# Shaping a nanobody against a winged helix-turn-helix domain

A methionine sits partway along a helix of our target, a bacterial winged helix-turn-helix domain-containing protein, offering a long, flexible, oily side chain among polar neighbours. The binder facing it is a 120-residue nanobody. All structures and changes in binding here are a computer model's predictions, not measurements.

Target sequence: MKSKLEMQDRIIESAGMIYNYLSDKGEVTLNKMSKDLDLEQNMISMGLGWLSREDKLSYTRKPKSVTVKLV

Starting nanobody: QVQLQESGGGLVQPGGSLRLSCAASGSSVSDYIMGWYRQDPGKGRELVALIADLDVALYAGSVKGRFTISRDNAKNTVYLEMSSLKPEDTAVYYCNALKYGYGSPNERFWGQGTQVTVSS

The two are predicted to dock like this:
């Protein structure tokens, strides 16, 4: 089965993967998330955007980084 | 590794309701992002809903507010509760298990599909 989907569907799937990653890891830096997830960087960014719009994420600014966790 | 069997499809009038079931065997549904997809003849398969950890549901915009995805880990079954059905919801509905691991390739497993027809 070819797994290619419309762009919006890929974003929602990436959001699900990110959700499960944060459920497992807790609070992480955006850099650590990007290194750990086997997703294209644009899909990671758009998936984070989807979860943020759904009010699922909490971001914390730090002097040299941004961390994210589930609400 | 996981095997999926959908059921609950049928013919329903517009405005009606159906509940689809996806019984899984061989692996626990809790190890996957479980989802429902649908396909009209001659068109691509499209996402309907996903259920992630802690039973968090994500929906395509066209079904949000009308469909509810849920999971019963004890019965190893995923459900799609469909209400306010419209003719454009007519499709074959497929259950999907998506395995995602850090540093491993993503894998997908599909059921055989169940037909939903919304027609007066």
């Amino acid at each position: 089965m070819k797994s290619k989907l419309e762009m919006q569907d890929r974003i929602i799937e990436s959001a699900g993967m990110i959700y499960n990653y944060l459920s497992d890891k807790g609070e992480v830096t955006l850099n650590k998330m990007s290194k750990d997830l086997d997703l294209e960087q644009n899909m990671i960014s758009m998936g984070l955007g989807w979860l943020s719009r759904e009010d699922k994420l909490s971001y914390t600014r730090k002097p040299k980084s941004v961390t994210v966790k589930l609400v | 590794q996981v095997q999926l069997q959908e059921s609950g499809g049928g013919l329903v009038q517009p405005g009606g309701s159906l509940r689809l079931s996806c019984a899984a065997s061989g692996s626990s549904v809790s190890d996957y992002i479980m989802g429902w997809y649908r396909q009209d003849p001659g068109k691509g398969r499209e996402l309907v809903a996903l259920i992630a950890d802690l039973d968090v549901a994500l929906y395509a915009g066209s079904v949000k507010g009308r469909f509810t995805i849920s999971r019963d880990n004890a019965k190893n079954t995923v459900y799609l509760e469909m209400s306010s059905l419209k003719p454009e919801d007519t499709a074959v509905y497929y259950c999907n298990a998506l395995k995602y691991g850090y540093g491993s390739p993503n894998e997908r497993f599909w059921g055989q599909g169940t037909q939903v027809t919304v027609s007066s």

Numbering runs sequentially along each chain, without an antibody scheme. The methionine is the target's Met17, initially touched by the nanobody's Ile33, Leu98 and Tyr100. A script chooses substitutions in the nanobody's binding loops, CDR1 to CDR3, always applying them to the current lead, which at first is the starting sequence.

Design 1. What happens on changing tyrosine 59 to methionine and tyrosine 102 to phenylalanine? Result: the design is far inferior by the score, with no reliable docked structure. In the lead, Tyr59 in CDR2 only grazes the target's Ile12 and Trp50, while Tyr102 in CDR3 lies against Tyr21 and Lys25 and hydrogen-bonds to Asp24. Phenylalanine lacks the hydroxyl for such a bond, but either substitution could be responsible.

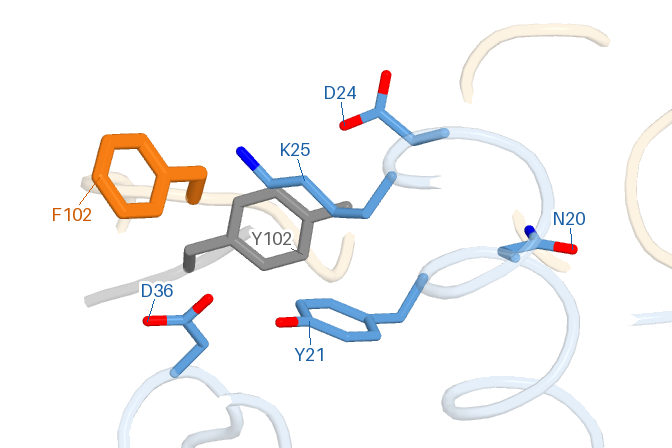
Tyrosine 102 to phenylalanine, overlaid on the lead's pose near the target's Tyr21, Asp24 and Lys25, with the old side chain gray, the new one orange and target residues blue. In every panel, a dashed line is a polar contact in that particular model; the text counts only contacts that most of the models share.

Design 2. How about isoleucine 33 to tyrosine, aspartate 53 to threonine, tyrosine 102 to asparagine and arginine 108 to threonine? Result: a much weaker binder is expected, and the model cannot place it confidently. All three loops are disturbed, including Asp53's hydrogen bonds to the target's Asn20 and Ser23 and Arg108's salt bridge to Glu13, so no single cause stands out.

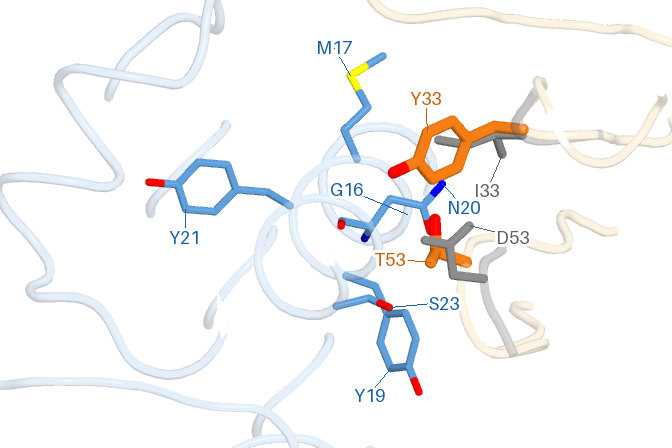
Isoleucine 33 to tyrosine and aspartate 53 to threonine, overlaid on the lead's pose beside the target's Met17, Asn20 and Ser23.

Design 3. What does tyrosine 59 to valine do alone? Result: it is predicted to be very harmful, leaving no dependable pose. Tyr59's marginal target contacts do not explain this. Its ring may instead support the nanobody's own structure.

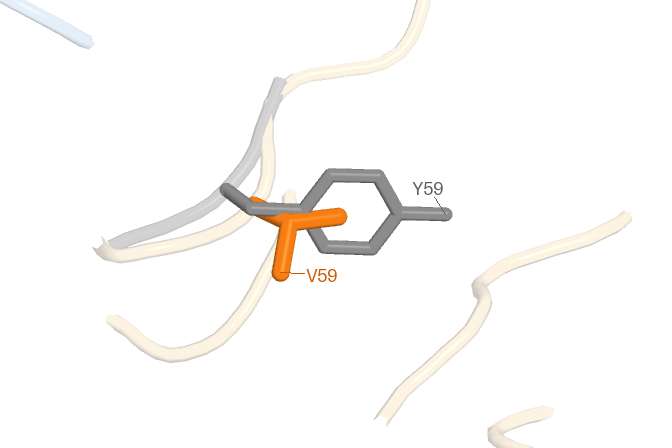
Tyrosine 59 to valine, overlaid on the lead's pose, with no target residue close enough to draw.

Design 4. And alanine 52 to serine? Result: this is expected to reduce affinity sharply, and the binding mode becomes uncertain. Ala52 in CDR2 sits just within reach of the target's Gly16, Tyr19 and Asn20. An added hydroxyl might be buried there without a partner, though the contacts cannot confirm it.

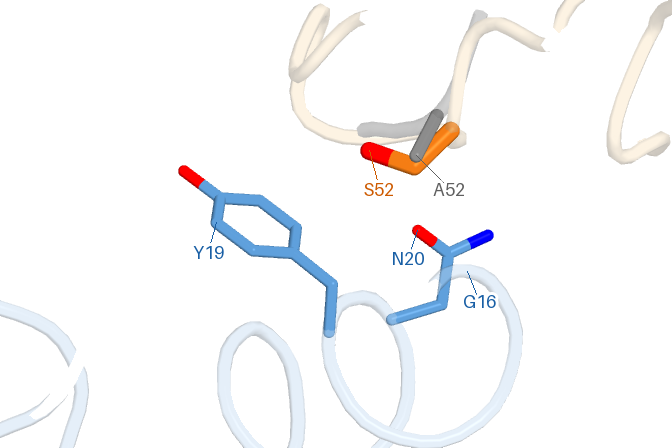
Alanine 52 to serine, overlaid on the lead's pose near the target's Gly16, Tyr19 and Asn20.

Design 5. What follows from isoleucine 33 to valine with leucine 50 to arginine? Result: the pair is far inferior by the score and yields no trustworthy complex. In the lead, Ile33 in CDR1 covers the target's Gly16, Met17 and Asn20, and Leu50 in CDR2 rests on Ile12 and Glu13. Valine offers less surface, and arginine brings charge to a partly oily patch; either could matter.

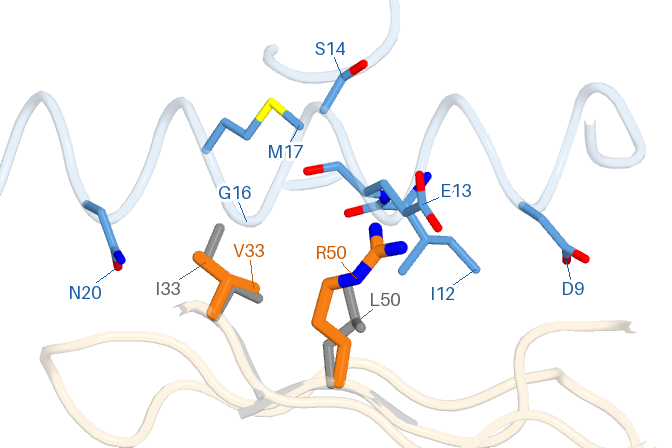
Leucine 50 to arginine and isoleucine 33 to valine, overlaid on the lead's pose by the target's Ile12, Glu13 and Met17.

Design 6. How do alanine 52 to glycine and aspartate 53 to serine fare? Result: they are predicted to be very harmful, with no settled pose. Glycine may loosen CDR2, while serine may be too short to reproduce Asp53's contacts with the target's Tyr19, Asn20 and Ser23.

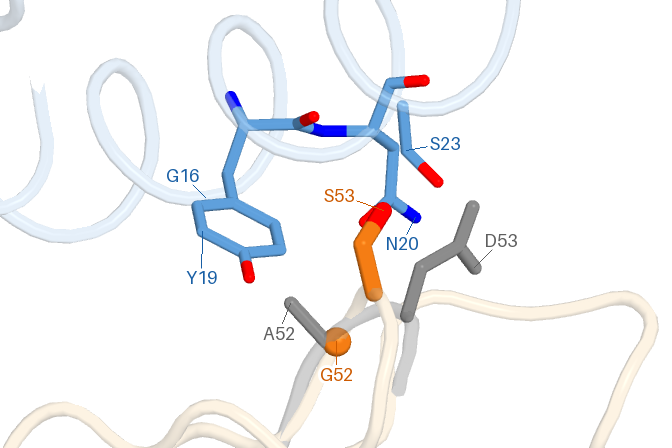
Aspartate 53 to serine and alanine 52 to glycine, overlaid on the lead's pose near the target's Tyr19, Asn20 and Ser23.

Design 7. What about leucine 58 to phenylalanine? Result: the substitution is predicted to be harmless, with no real gain, and is not kept. Leu58 in CDR2 touches the target's Ile12 and Ala15. The ring gives up Ile12, keeps Ala15 and reaches Gly16, Tyr19 and Leu51, while the nanobody's Asn106 gains a backbone hydrogen bond to the target's Asp38. One hydrophobic fit seems about as good as the other.

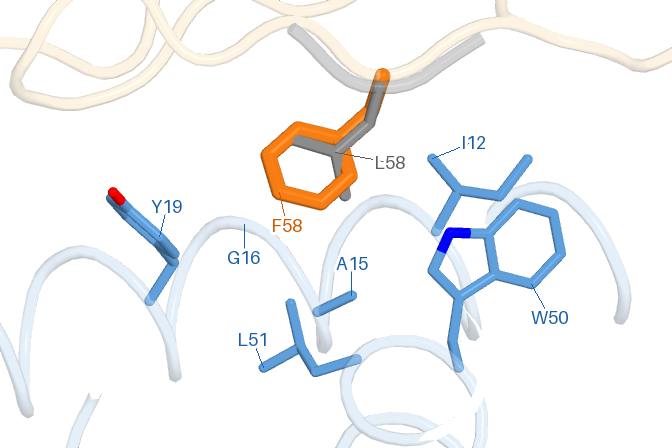
Leucine 58 to phenylalanine among the target's Ile12, Ala15, Tyr19 and Leu51.

Design 8. What comes of aspartate 31 to asparagine and leucine 54 to histidine? Result: this is expected to be a much stronger binder, and it becomes the current lead. Leu54 in CDR2 only brushes the target's Tyr19, whereas histidine, a ring with polar nitrogens, both leans against it and hydrogen-bonds to it. Position 31 in CDR1 has no lasting target contact in either form. His54 is the likelier explanation, but removing a negative charge near an acid-rich site could also help.

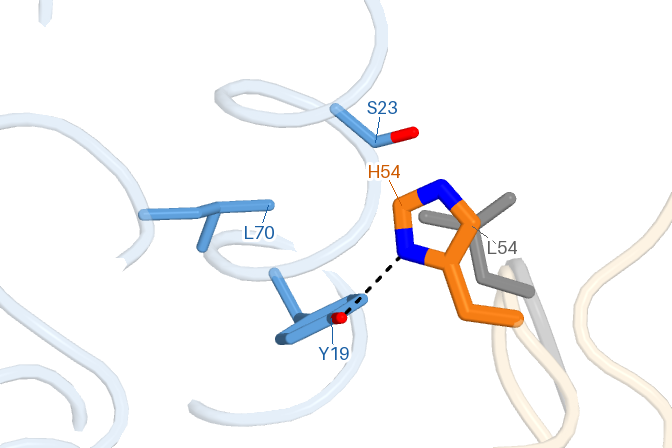
Leucine 54 to histidine beside the target's Tyr19, Ser23 and Leu70.

Design 9. How does tyrosine 100 to glutamine compare? Result: it is expected to enhance affinity and is carried forward. Tyr100 in CDR3 touches the target's Met17 and Leu37. Glutamine lets go of Leu37 but stays against Met17 and hydrogen-bonds to its backbone, suggesting that a slim chain with a polar tip suits this spot. Elsewhere, the nanobody's Leu58 replaces Ile33 against the target's Gly16, and framework Glu46 comes near the target's like-charged Asp9.

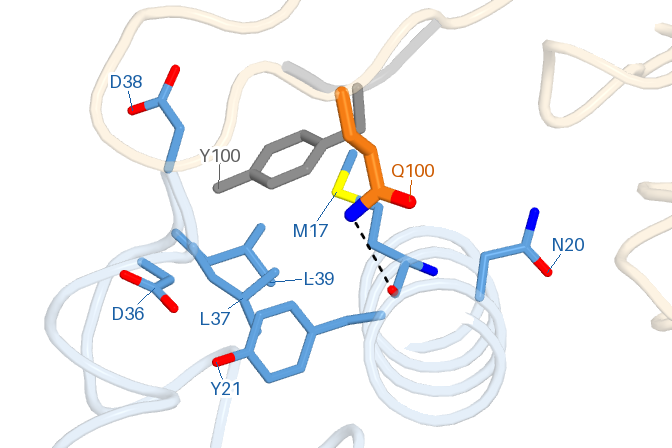
Tyrosine 100 to glutamine near the target's Met17, Asn20 and Leu37.

Design 10. What if we change isoleucine 33 to leucine, aspartate 53 to threonine, leucine 98 to proline and asparagine 106 to tyrosine? Result: the design is inferior by the score. Leu33 trades the target's Asn20 for Gln100's neighbour on the helix, Gly16; Thr53 loses Ser23, Pro98 leaves Met17, and Tyr106 drops the backbone hydrogen bond to Asp38. The nanobody's His54 and Gln100 lose their hydrogen bonds too. New contacts with the target's Asn20 and Met17 apparently fail to compensate.

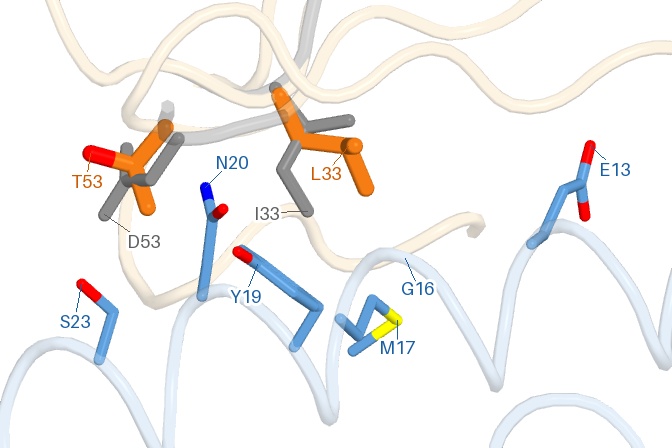
Aspartate 53 to threonine and isoleucine 33 to leucine near the target's Gly16, Met17, Asn20 and Ser23.

Design 11. What about glutamine 100 to tyrosine together with tyrosine 102 to tryptophan? Result: a weaker binder is expected. Trp102 spreads further over the target, adding Asn20 and Leu37 and hydrogen-bonding to Asp24. Tyr100, however, leaves the target's Met17 and bonds to Asn20 instead. Losing glutamine's hold on Met17 fits design 9, although tryptophan's own effect remains unknown.

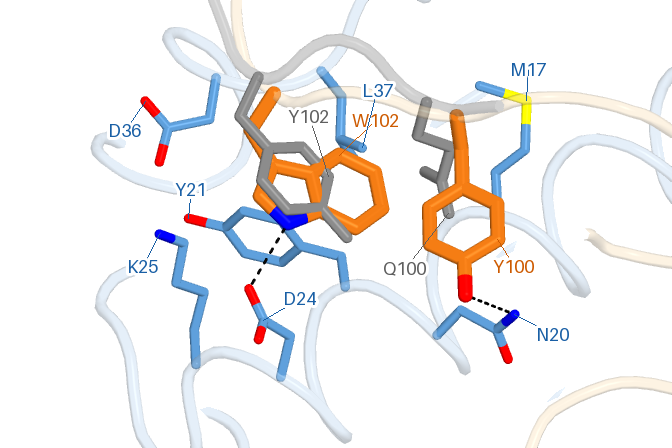
Tyrosine 102 to tryptophan and glutamine 100 to tyrosine around the target's Met17, Asn20, Tyr21 and Asp24.

Design 12. How do isoleucine 33 to leucine, aspartate 53 to asparagine, glycine 101 to aspartate and asparagine 106 to serine work together? Result: the set is predicted to be helpful, and all four enter the current lead. Leu33 covers the target's Gly16 and Met17. Asn53, shaped like aspartate but uncharged, keeps the hydrogen bond to Ser23 and the backbone bond to Asn20, while losing the other bond to Asn20. Ser106 preserves the backbone bond to Asp38, and Asp101 makes no lasting contact. The nanobody's Ala52 and Tyr102 also settle against the target's Tyr19 and Asp36, respectively. The fit may be closer overall, but no one substitution can take the credit.

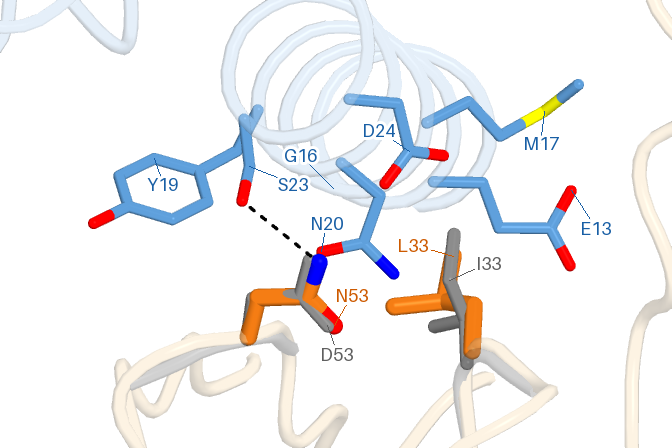
Aspartate 53 to asparagine and isoleucine 33 to leucine beside the target's Gly16, Met17, Asn20 and Ser23.

Design 13. What happens with leucine 50 to tyrosine, asparagine 53 to aspartate, serine 106 to leucine and arginine 108 to valine? Result: these are expected to reduce affinity greatly, and no convincing complex emerges. Aspartate 53 served in earlier leads, so suspicion falls more on the others. Tyr50 may crowd the target's Ile12, Leu106 puts an oily group by Asp38, and Val108 cannot form a salt bridge with Glu13.

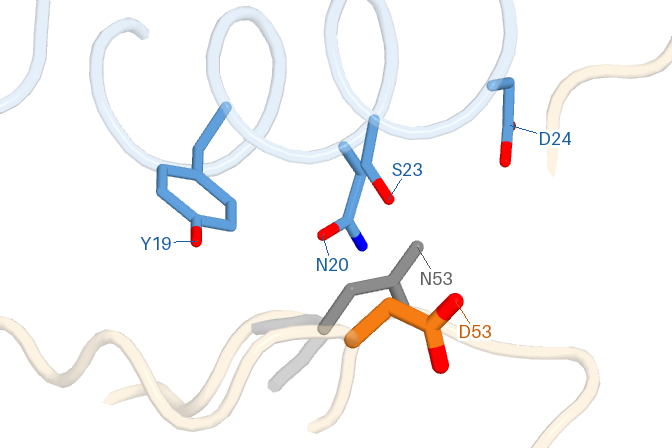
Asparagine 53 to aspartate, overlaid on the lead's pose near the target's Asn20, Ser23 and Asp24.

Design 14. What does tyrosine 59 to phenylalanine do? Result: it is about level by the score, and the lead stays. Phenylalanine skims the target's Ile12 and Trp50 just as tyrosine does. Together with the methionine and valine designs, this suggests that the ring matters and its hydroxyl is dispensable.

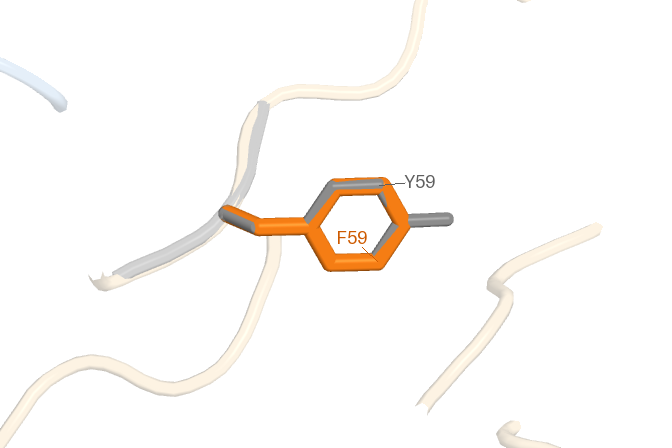
Tyrosine 59 to phenylalanine, with no target residue near enough to show.

Design 15. What about leucine 50 to glycine, leucine 58 to proline, glycine 103 to leucine and proline 105 to leucine? Result: the combination is predicted to be very harmful, and its placement is unreliable. It removes both CDR2 leucines that cover the target's Ile12. It may also reshape CDR3, where Gly103 makes a backbone-to-backbone hydrogen bond with the target's Asp36.

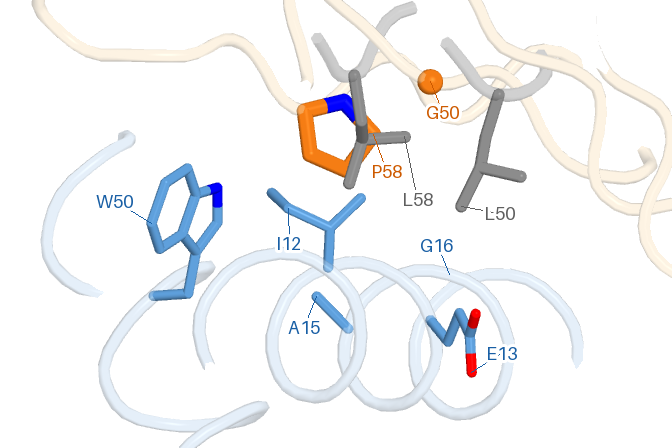
Leucine 58 to proline and leucine 50 to glycine near the target's Ile12, Glu13, Ala15 and Trp50.

Design 16. How do asparagine 53 to glycine and tyrosine 102 to leucine compare? Result: they are expected to make a weaker binder. Gly53 retains only the backbone hydrogen bond to the target's Asn20. Leu102 still touches Tyr21, Lys25 and Asp36 but cannot hydrogen-bond to Asp24, and His54 no longer rests on the target's Tyr19. These losses probably share the blame.

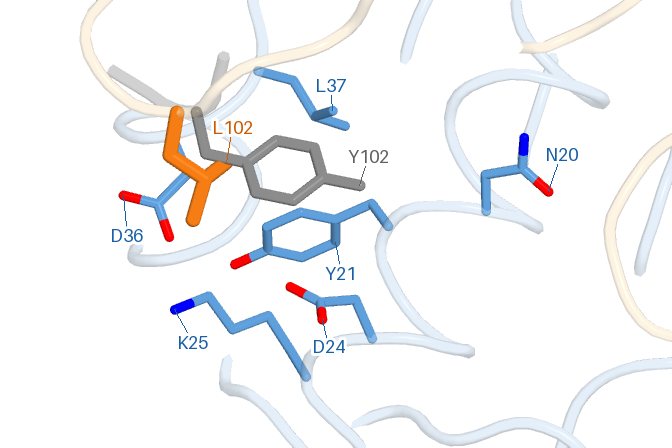
Tyrosine 102 to leucine among the target's Tyr21, Asp24, Lys25 and Asp36.

Design 17. And arginine 108 to lysine? Result: predicted affinity is essentially unchanged, so arginine stays. Lysine is also long and positively charged, and it maintains CDR3's salt bridge to the target's Glu13.

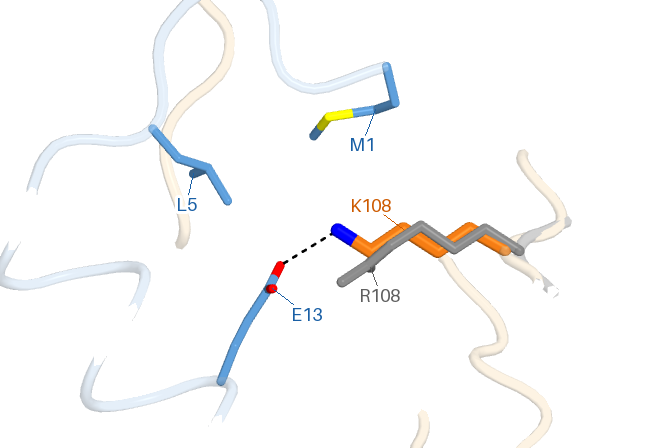
Arginine 108 to lysine near the target's Met1, Leu5 and Glu13.

Design 18. What follows from leucine 33 to tryptophan, histidine 54 to methionine, tyrosine 102 to valine and arginine 108 to threonine? Result: the design is far inferior by the score, with no credible docking. Tryptophan may be too bulky against the target's Gly16 and Met17, and the other substitutions remove the groups that bond to Tyr19, Asp24 and Glu13. Their effects cannot be separated.

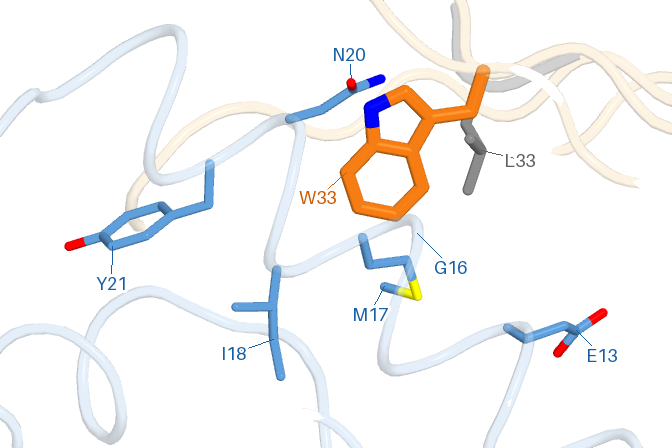
Leucine 33 to tryptophan, overlaid on the lead's pose by the target's Gly16, Met17 and Asn20.

Design 19. What about leucine 50 to methionine with arginine 108 to histidine? Result: the pair is predicted to be harmless but no better, and is not adopted. Met50 keeps the target's Glu13 and loses Ile12. His108 only grazes Glu13, and framework Tyr37 no longer rests against it. The contacts do not explain why this costs so little, but the salt bridge appears dispensable here.

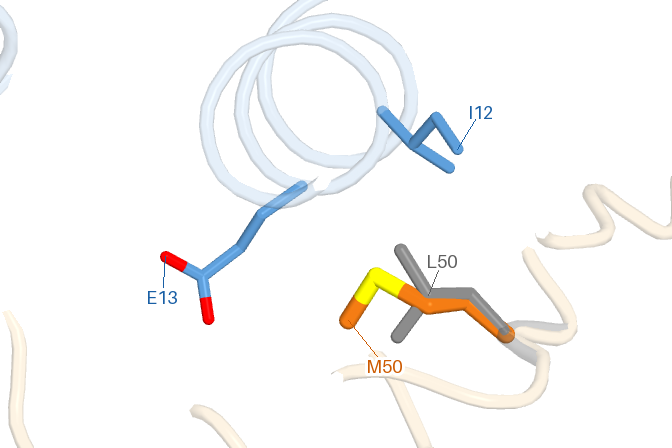
Leucine 50 to methionine beside the target's Ile12 and Glu13.

The best design overall is design 12, which is expected to be a much stronger binder than the start and has a confidently predicted interface. It accumulates Asn31, Leu33, Asn53, His54, Gln100, Asp101 and Ser106.

Final nanobody: QVQLQESGGGLVQPGGSLRLSCAASGSSVSNYLMGWYRQDPGKGRELVALIANHDVALYAGSVKGRFTISRDNAKNTVYLEMSSLKPEDTAVYYCNALKQDYGSPSERFWGQGTQVTVSS

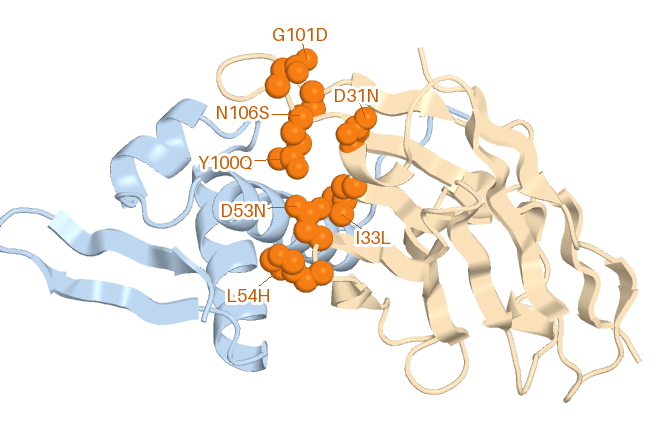
The final complex, with the target pale blue, the nanobody pale orange and side chains that differ from the start as orange spheres.

So what does this target want? The predictions favor a binder that follows the helix from Asp9 to Lys25, matching its oily and polar stretches. Hydrophobic side chains at nanobody positions 33, 50, 58 and 98 cover the target's Ile12, Ala15, Gly16 and Met17, with room for methionine at 50 or phenylalanine at 58. The framework contributes hydrogen bonds from Tyr37 to the target's Glu13 and, through the backbone, from Leu47 to Asp9.

Around that core, the predictions favor well-placed hydrogen-bonding groups: asparagine or aspartate at 53 for the target's Asn20 and Ser23, histidine at 54 for Tyr19, glutamine at 100 for the Met17 backbone, and tyrosine at 102 for Asp24. Gly103 and Ser106 add backbone bonds to the target's Asp36 and Asp38. Arginine or lysine at 108 pairs with Glu13, though this seems less critical.

The clearest changes to avoid are serine in place of Ala52 and loss of the aromatic ring at 59, even though both positions make only light target contact in the starting design. Large rings at 33, drastic changes at 50, and trimming the polar side chains at 53 or 102 also look unfavorable, though that evidence comes only from combined substitutions.